The binder covers a patch of bacterial glycine cleavage system H protein where a proline-containing turn lies near a tyrosine, flanked by a glycine-rich loop and by helices bearing glutamates. The patch offers a mixture of nonpolar surface, exposed backbone and acidic side chains.

Target sequence: MKIPADLYYSPSHEWVRVEGDQAWIGISDYAQHELGDIVFVEMPEPDDELEAGGQLGVIESVKAASTIYSPVGGTVVAINEELEDAPQLINEDPYANYIVVVAMNNPGDLDNLLSAAAYEELCQKEQGGE

Starting nanobody (VHH) sequence: QVQLVESGGGLVQAGGSLRLSCAASGFPVRLRYMAWYRQAPGKQRELVAAINFTGLTEYADFVKGRFTISRGNAKNTVYLQMNSLSVEDTAVYYCATHRNFLSGGEPDYWGQGTQVTVSS

Here is the predicted structure of the unmutated complex.
């Protein structure tokens, strides 16, 4: 289970890479593993406004569909258009294949998120069935 | 093990208020999507209110500002403050959450429910 140390993580299994005022957002290695083969990603449009914790899209696999929640609020400045034709890229490398880039309107939204260590603990509890 | 226990239901006159509680164990409520649903006799179970890990809330249209969902992270409890109750609010109220994000938006952990009865 790959959990890069310099990302923020949500309890709903989204990751955030911060670059300036922009948040690059995708789903974690845990999430893509649990989903299985990804066949479709519904993404927002550029200029859409997102709320922290609000829905940014839907990800569908051969066995399930799951809502993708935005870890931070802000304006969508880019989507990963490669995922329209090749959603399975997320299975291959979920950290190289972001879904959206958001210009954050409140950097304090990051305070709601988990460090890699705290996220690893959350994943272990979910897998252990405790 | 995930467990949800609702309390605070009862009989109340129209226009009155009740505060429902959902005590959770097996997970911290601050890290989960938590929701209140209700089911009136002969009706489908319907969403009333939800709160996620960021504190973002959502409410069904019929709530019309009368109910407030909140959480007490220290007590690991979710609340539903219900004001201006009417007979149409009579239902069993359930606390709910997801075991994992693969649930497709429908909760898969439910409490046993607490009865709310509103008399005219």
């Amino acid at each position: 289970m790959k959990i890069p140390a310099d990302l923020y993580y949500s309890p709903s299994h989204e990751w955030v890479r911060v670059e300036g005022d922009q948040a690059w957002i995708g789903i974690s290695d845990y999430a893509q593993h649990e989903l299985g083969d990804i066949v479709f990603v519904e993404m927002p449009e550029p200029d859409d406004e997102l709320e922290a914790g609000g829905q940014l899209g839907v990800i569908e696999s051969v066995k399930a569909a799951s809502t993708i929640y935005s870890p931070v609020g802000g304006t969508v400045v880019a989507i990963n258009e490669e995922l329209e034709d090749a959603p399975q890229l997320i299975n291959e490398d979920p950290y190289a294949n972001y879904i959206v880039v958001v210009a954050m309107n409140n950097p304090g939204d990051l305070d709601n998120l988990l460090s890699a260590a705290a996220y690893e603990e959350l994943c272990q509890k979910e897998q252990g069935g405790e | 093990q995930v467990q949800l226990v609702e309390s605070g239901g009862g009989l109340v006159q129209a226009g009155g208020s009740l505060r429902l509680s959902c005590a959770a164990s097996g997970f911290p409520v601050r890290l989960r999507y938590m929701a209140w649903y209700r089911q009136a006799p002969g009706k489908q179970r319907e969403l009333v209110a939800a709160i996620n890990f960021t504190g973002l809330t959502e409410y069904a249209d019929f709530v019309k500002g009368r109910f407030t969902i909140s959480r007490g992270n220290a007590k690991n409890t979710v609340y539903l403050q219900m004001n201006s109750l009417s007979v149409e609010d009579t239902a069993v109220y359930y606390c709910a959450t997801h075991r994992n994000f693969l649930s497709g938006g429908e909760p898969d952990y439910w409490g046993q429910g607490t009865q709310v009865t509103v008399s005219s």

Residues are numbered sequentially along each chain, not by an antibody scheme. All structures and outcomes are computed, and none has been confirmed by experiment. Each mutant is made from the best design so far and compared with it. For the starting nanobody, the model finds no reliable placement on the target.

## Mutant 1: N52S

N52S, in the binder's CDR2, is disfavored by the calculation. Serine is shorter than asparagine and offers a hydroxyl in place of an amide, but neither version docks convincingly, so no contact can account for the difference. N52 stays.

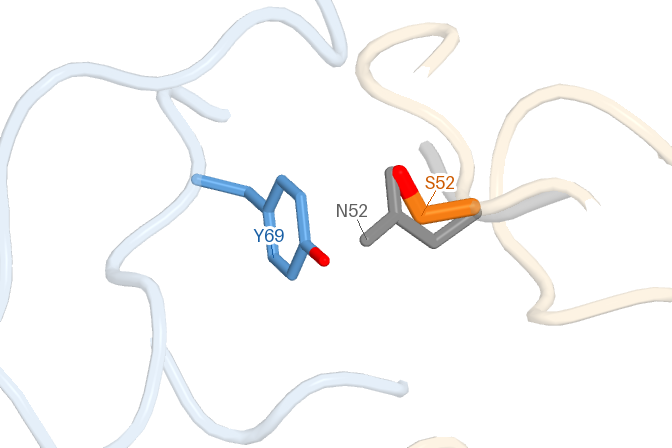
N52S near target Y69, with the old binder laid onto the new pose, the old side chain gray, the new one orange and the target blue. Dashes in these pictures mark polar contacts in a single prediction; the text follows the consensus of the predictions, so the two can differ.

## Mutant 2: F101A

With F101A in CDR3, computed binding goes up. The nanobody now takes a defined position, with A101 resting against target S12 in the turn. Removing the ring may help CDR3 settle in this particular sequence, although there are no trustworthy earlier contacts to compare. This mutant becomes the best design so far.

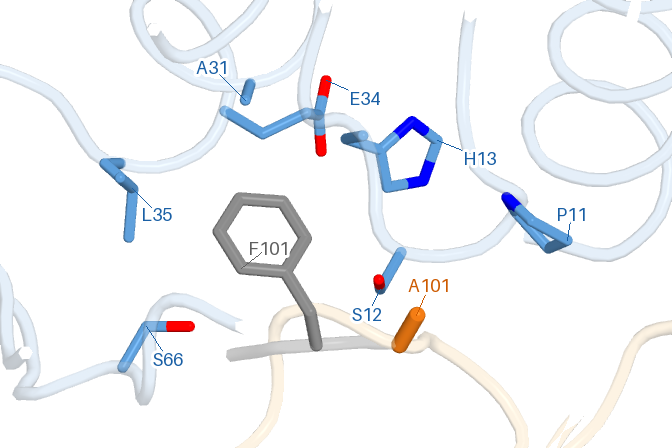
F101A with target P11, S12, H13, A31, E34, L35 and S66.

## Mutant 3: N100H

The neighboring CDR3 swap N100H is predicted to be very damaging. Binder N100 only grazes target H13, E34 and E126, yet with histidine the model can no longer place the nanobody reliably. The larger ring may fit poorly where the small amide sits. N100 is retained.

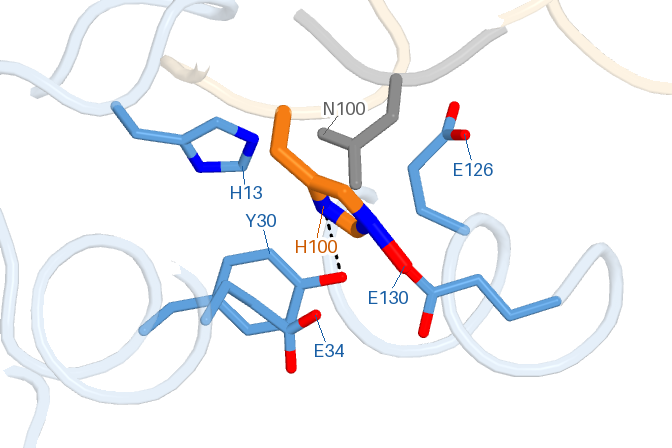
N100H among target H13, Y30, E34, E126 and E130.

## Mutant 4: F53Y

F53Y, in CDR2, makes the nanobody more likely to bind, by the model. Phenylalanine lies against target S10, P11 and L113, and tyrosine keeps these partners while also reaching N112. A ring with a polar tip plausibly suits a site that mixes nonpolar and polar side chains. Y53 is carried forward.

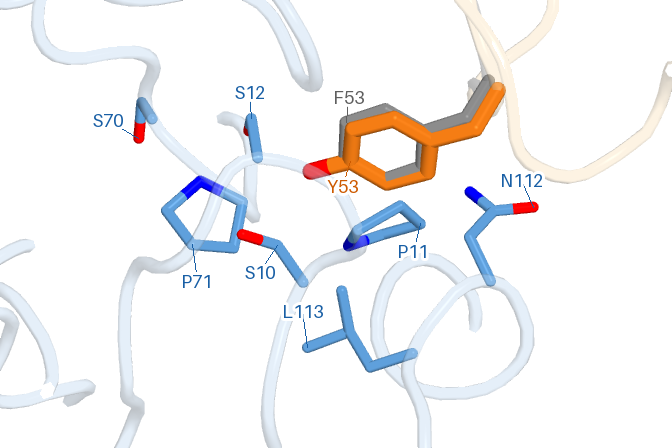
F53Y beside target S10, P11, N112 and L113.

## Mutant 5: T54F

Computed binding goes down sharply with T54F in CDR2. Binder T54 hydrogen-bonds to the backbone of target A52 and nestles against A52 and G53, whereas the mutant has no dependable binding position. Phenylalanine lacks the hydroxyl and is probably too bulky to lie so close to this loop. T54 stays.

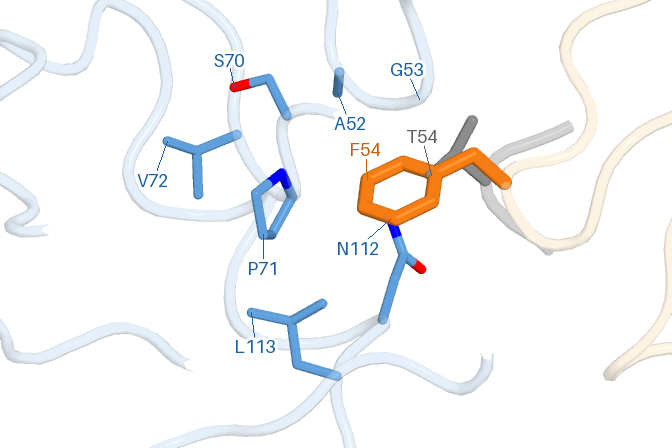
T54F with target A52, G53, P71 and N112.

## Mutant 6: Y109H

Y109H, at the end of CDR3, is predicted to be tolerated, leaving binding about the same. The tyrosine just brushes target E130, and histidine makes no lasting contact, which suggests that the position contributes little to the interface. The swap is not kept.

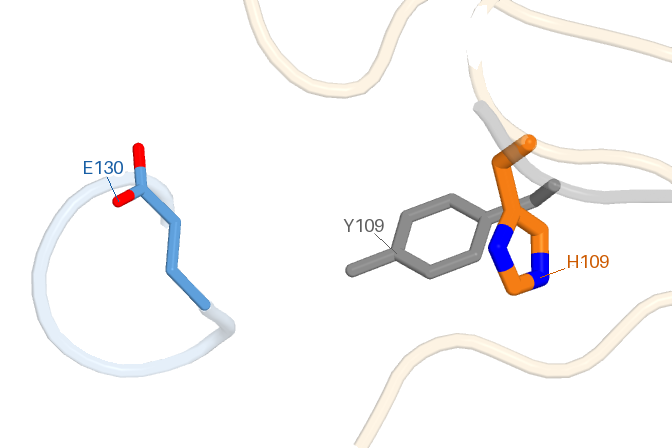
Y109H near target E130.

## Mutant 7: Y33M

The calculation favors Y33M in CDR1. Binder Y33 has no consistent partner on the target, while methionine lightly touches target Y69 on a strand. A flexible nonpolar chain may fit beside that ring more easily, though so faint a contact is only a partial explanation. M33 joins Y53 and A101 in the best design so far.

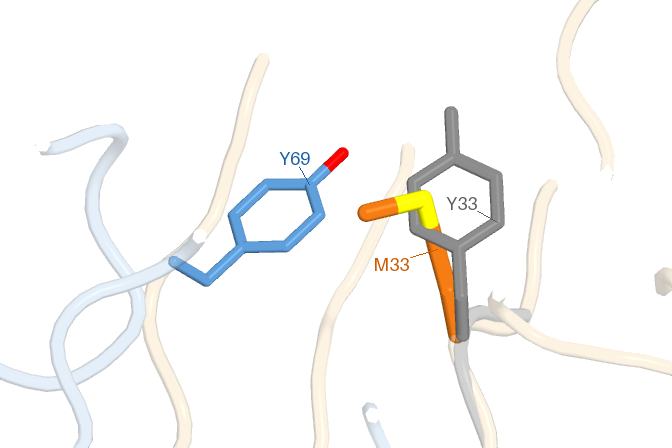
Y33M next to target Y69.

## Mutant 8: Y53F

Reversing the CDR2 swap with Y53F is expected to give a weaker binder. Here both rings meet target S10, P11, N112 and L113. The mutant even adds a hydrogen bond from binder R30 to the backbone of target N112, and packing between binder R99 and target G129. The contacts therefore do not explain the decline, but both directions of the swap point to a preference for tyrosine. Y53 remains.

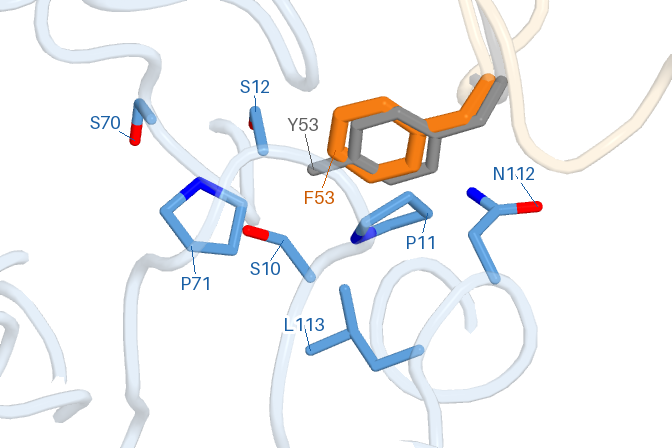
Y53F with target S10, P11, N112 and L113.

## Mutant 9: Y53W

At the same position, Y53W is strongly disfavored by the calculation. Tyrosine's fit against target S10, P11, N112 and L113 gives way to an uncertain placement of the whole nanobody. The site seems to have room for a single ring but not for tryptophan's fused pair. The swap is dropped.

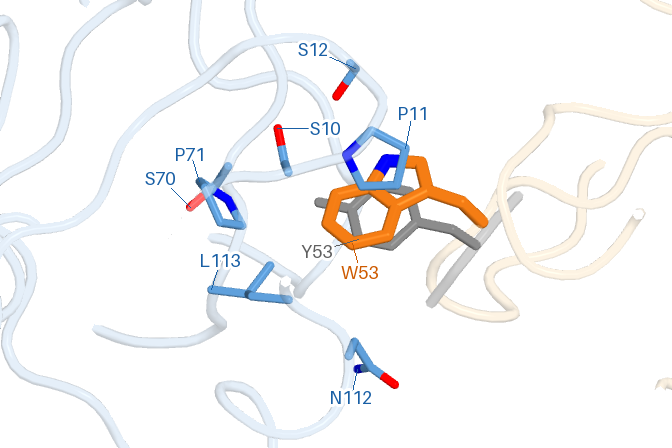
Y53W laid onto the earlier design's pose, near target S10, P11, N112 and L113.

## Mutant 10: T54Y

The CDR2 mutant T54Y is far less likely to bind, by the model. Threonine sits against target A52 and G53 and bonds to the A52 backbone, while tyrosine yields no credible complex. Its hydroxyl is at the far end of a large ring, presumably too distant to stand in for threonine's. T54 is kept.

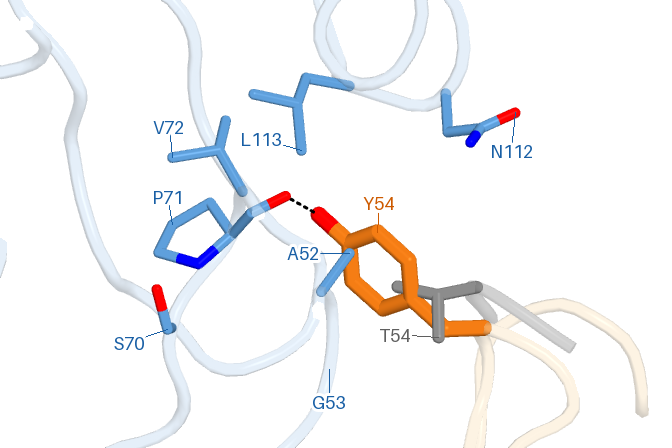
T54Y beside target A52, G53, P71 and N112.

## Mutant 11: T54F

T54F, now in a binder carrying M33, is again predicted to be severely damaging. The modelled docking becomes unreliable once threonine's hydrogen bond to target A52 and its close fit to A52 and G53 are removed. Together, the aromatic swaps suggest that this stretch of target backbone calls for a small partner. The best design so far is unchanged.

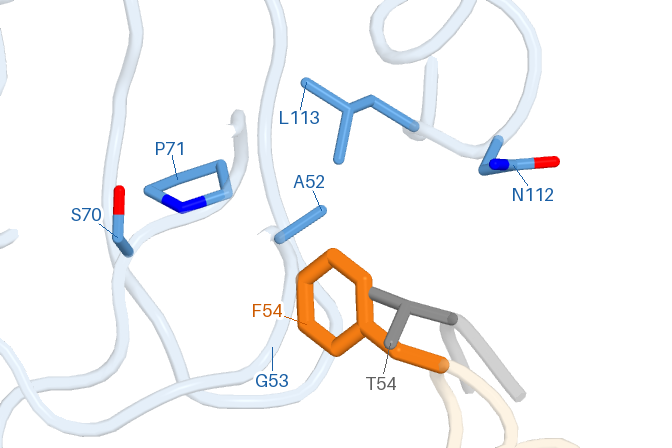
T54F near target A52, G53, S70 and N112.

## Mutant 12: A101F

A101F, which restores the starting CDR3 residue, is predicted to be advantageous. Alanine reaches only target S12, whereas phenylalanine spans P11, S12 and Y69, where proline and tyrosine offer good surfaces for an aromatic ring. Elsewhere, binder M33 now presses against target Y69, binder N52 against target G53 and binder T54 against target N112, while binder Y53 loses target L113.

Removing this same ring raises computed binding in mutant 2, so its value appears to depend on the rest of the binder. M33 and Y53 are both present now, and no mutant isolates which of them makes the difference. F101 is carried forward.

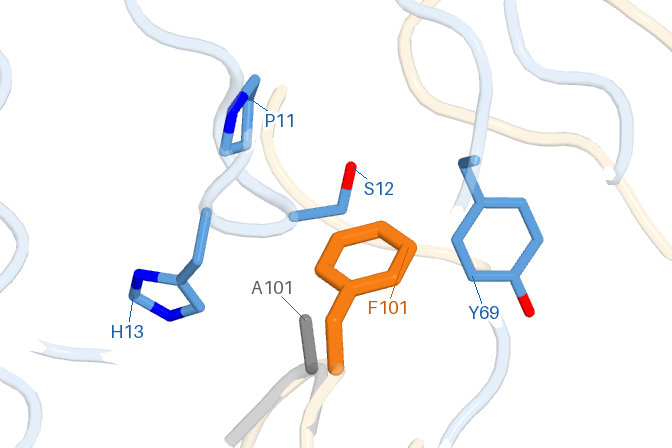
A101F with target P11, S12, H13 and Y69.

## Mutant 13: N100D

N100D in CDR3 sends computed binding steeply down. Asparagine rests on target E126, in a helix, but aspartate hardly reaches it. The two side chains are nearly the same shape, so repulsion between negative charges is a likely cause.

Neighboring contacts shift too. Binder F101 trades target P11 and Y69 for H13, binder L102 trades target Y30 for L35, and binder Y53 regains target L113. N100 stays.

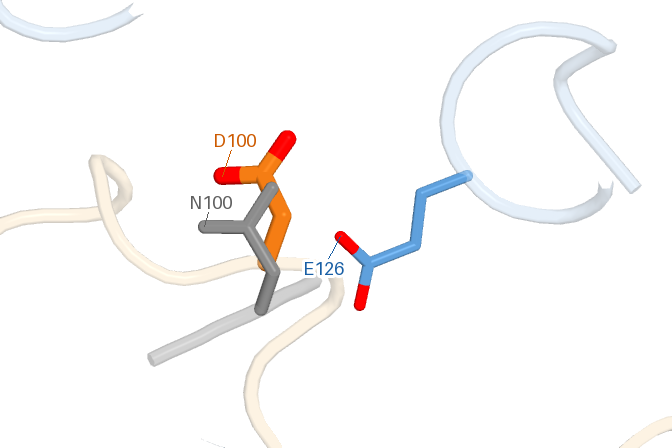
N100D beside target E126.

## Mutant 14: L102F

The CDR3 mutant L102F is expected to be a much weaker binder. Leucine tucks against target H13 and the helix residues Y30, A31 and E34, while phenylalanine merely skims E34. The flat, rigid ring apparently cannot settle where the branched chain does.

CDR2 is affected as well: binder N52, T54 and L56 lose their packing with target G53, N112 and E51 respectively, although binder Y53 picks up target L113. L102 is retained.

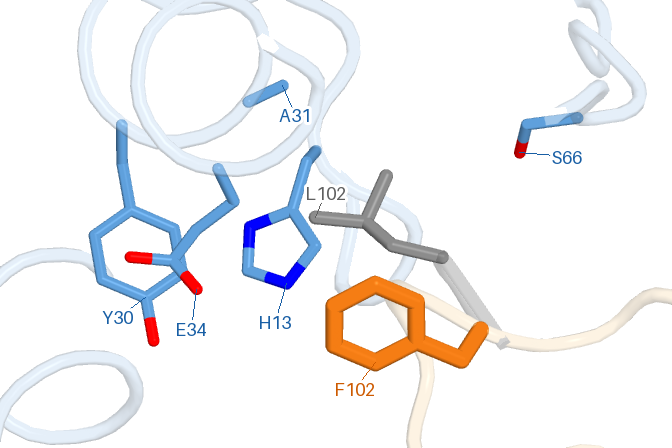
L102F among target H13, Y30, A31, E34 and S66.

## Mutant 15: L31T

The calculation heavily disfavors L31T in CDR1. Binder L31 leans on target P11, and with threonine the model finds no convincing arrangement. A shorter, more polar side chain probably cannot cover the proline ring as leucine does. The swap is discarded.

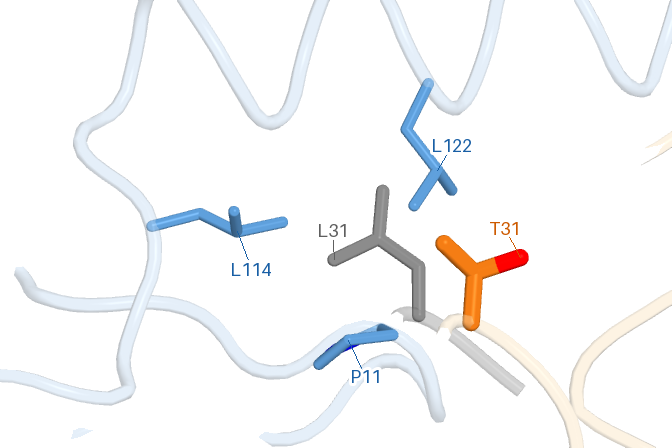
L31T with target P11, L114 and L122.

## Mutant 16: L102Y

With L102Y in CDR3, the nanobody is much less likely to bind, by the model. Tyrosine keeps leucine's contacts with target H13 and E34 but exchanges Y30 and A31 for L35 and S66. Binder N52 and T54 again lose their packing with target G53 and N112. Both aromatic replacements thus give up the same part of the helix and loosen CDR2, suggesting that a ring here disturbs how the whole nanobody sits. L102 stays.

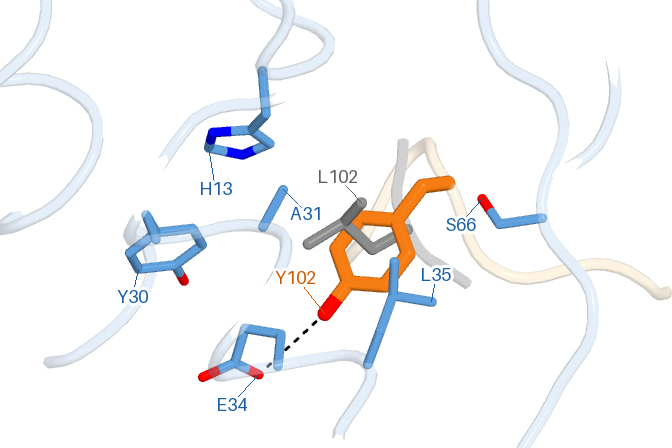
L102Y among target H13, Y30, A31, E34, L35 and S66.

## The final design

The best design overall is mutant 12, which differs from the start by Y33M+F53Y, since position 101 is back to phenylalanine. It is expected to be a far stronger binder than the start, and its interface is modelled with confidence.

Final sequence: QVQLVESGGGLVQAGGSLRLSCAASGFPVRLRMMAWYRQAPGKQRELVAAINYTGLTEYADFVKGRFTISRGNAKNTVYLQMNSLSVEDTAVYYCATHRNFLSGGEPDYWGQGTQVTVSS

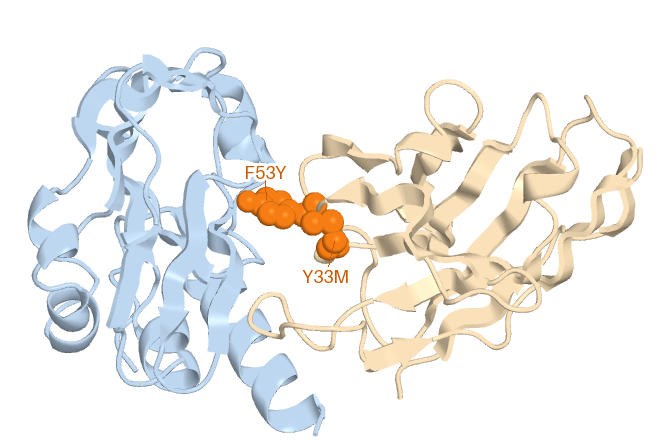
The whole final complex, with the target pale blue, the binder pale orange and the side chains of Y33M+F53Y as orange spheres.

## What this target wants from a binder

The predictions favor nonpolar and aromatic cover over target P11 and Y69. Binder L31, Y53 and F101 gather around the proline, while M33 and F101 meet the tyrosine. Position 53 prefers tyrosine to phenylalanine, position 33 prefers methionine to tyrosine, and F101 is favored over alanine when both are in place.

At the target's E51 to G53 loop, the model favors small polar side chains, with binder N52 and T54 hydrogen-bonding to the backbone and L56 packing alongside. In CDR3, it favors a compact, neutral N100 beside target E126 and a branched, aliphatic L102 against target H13, Y30, A31 and E34. Binder R99 adds a hydrogen bond to the backbone of target G129, though neither it nor L56 is varied here.

The swaps to avoid, by these predictions, mostly put a large ring where a smaller side chain fits: tryptophan at binder position 53, phenylalanine or tyrosine at 54 or 102, and histidine at 100. A negative charge at 100 and threonine at 31 are also strongly disfavored.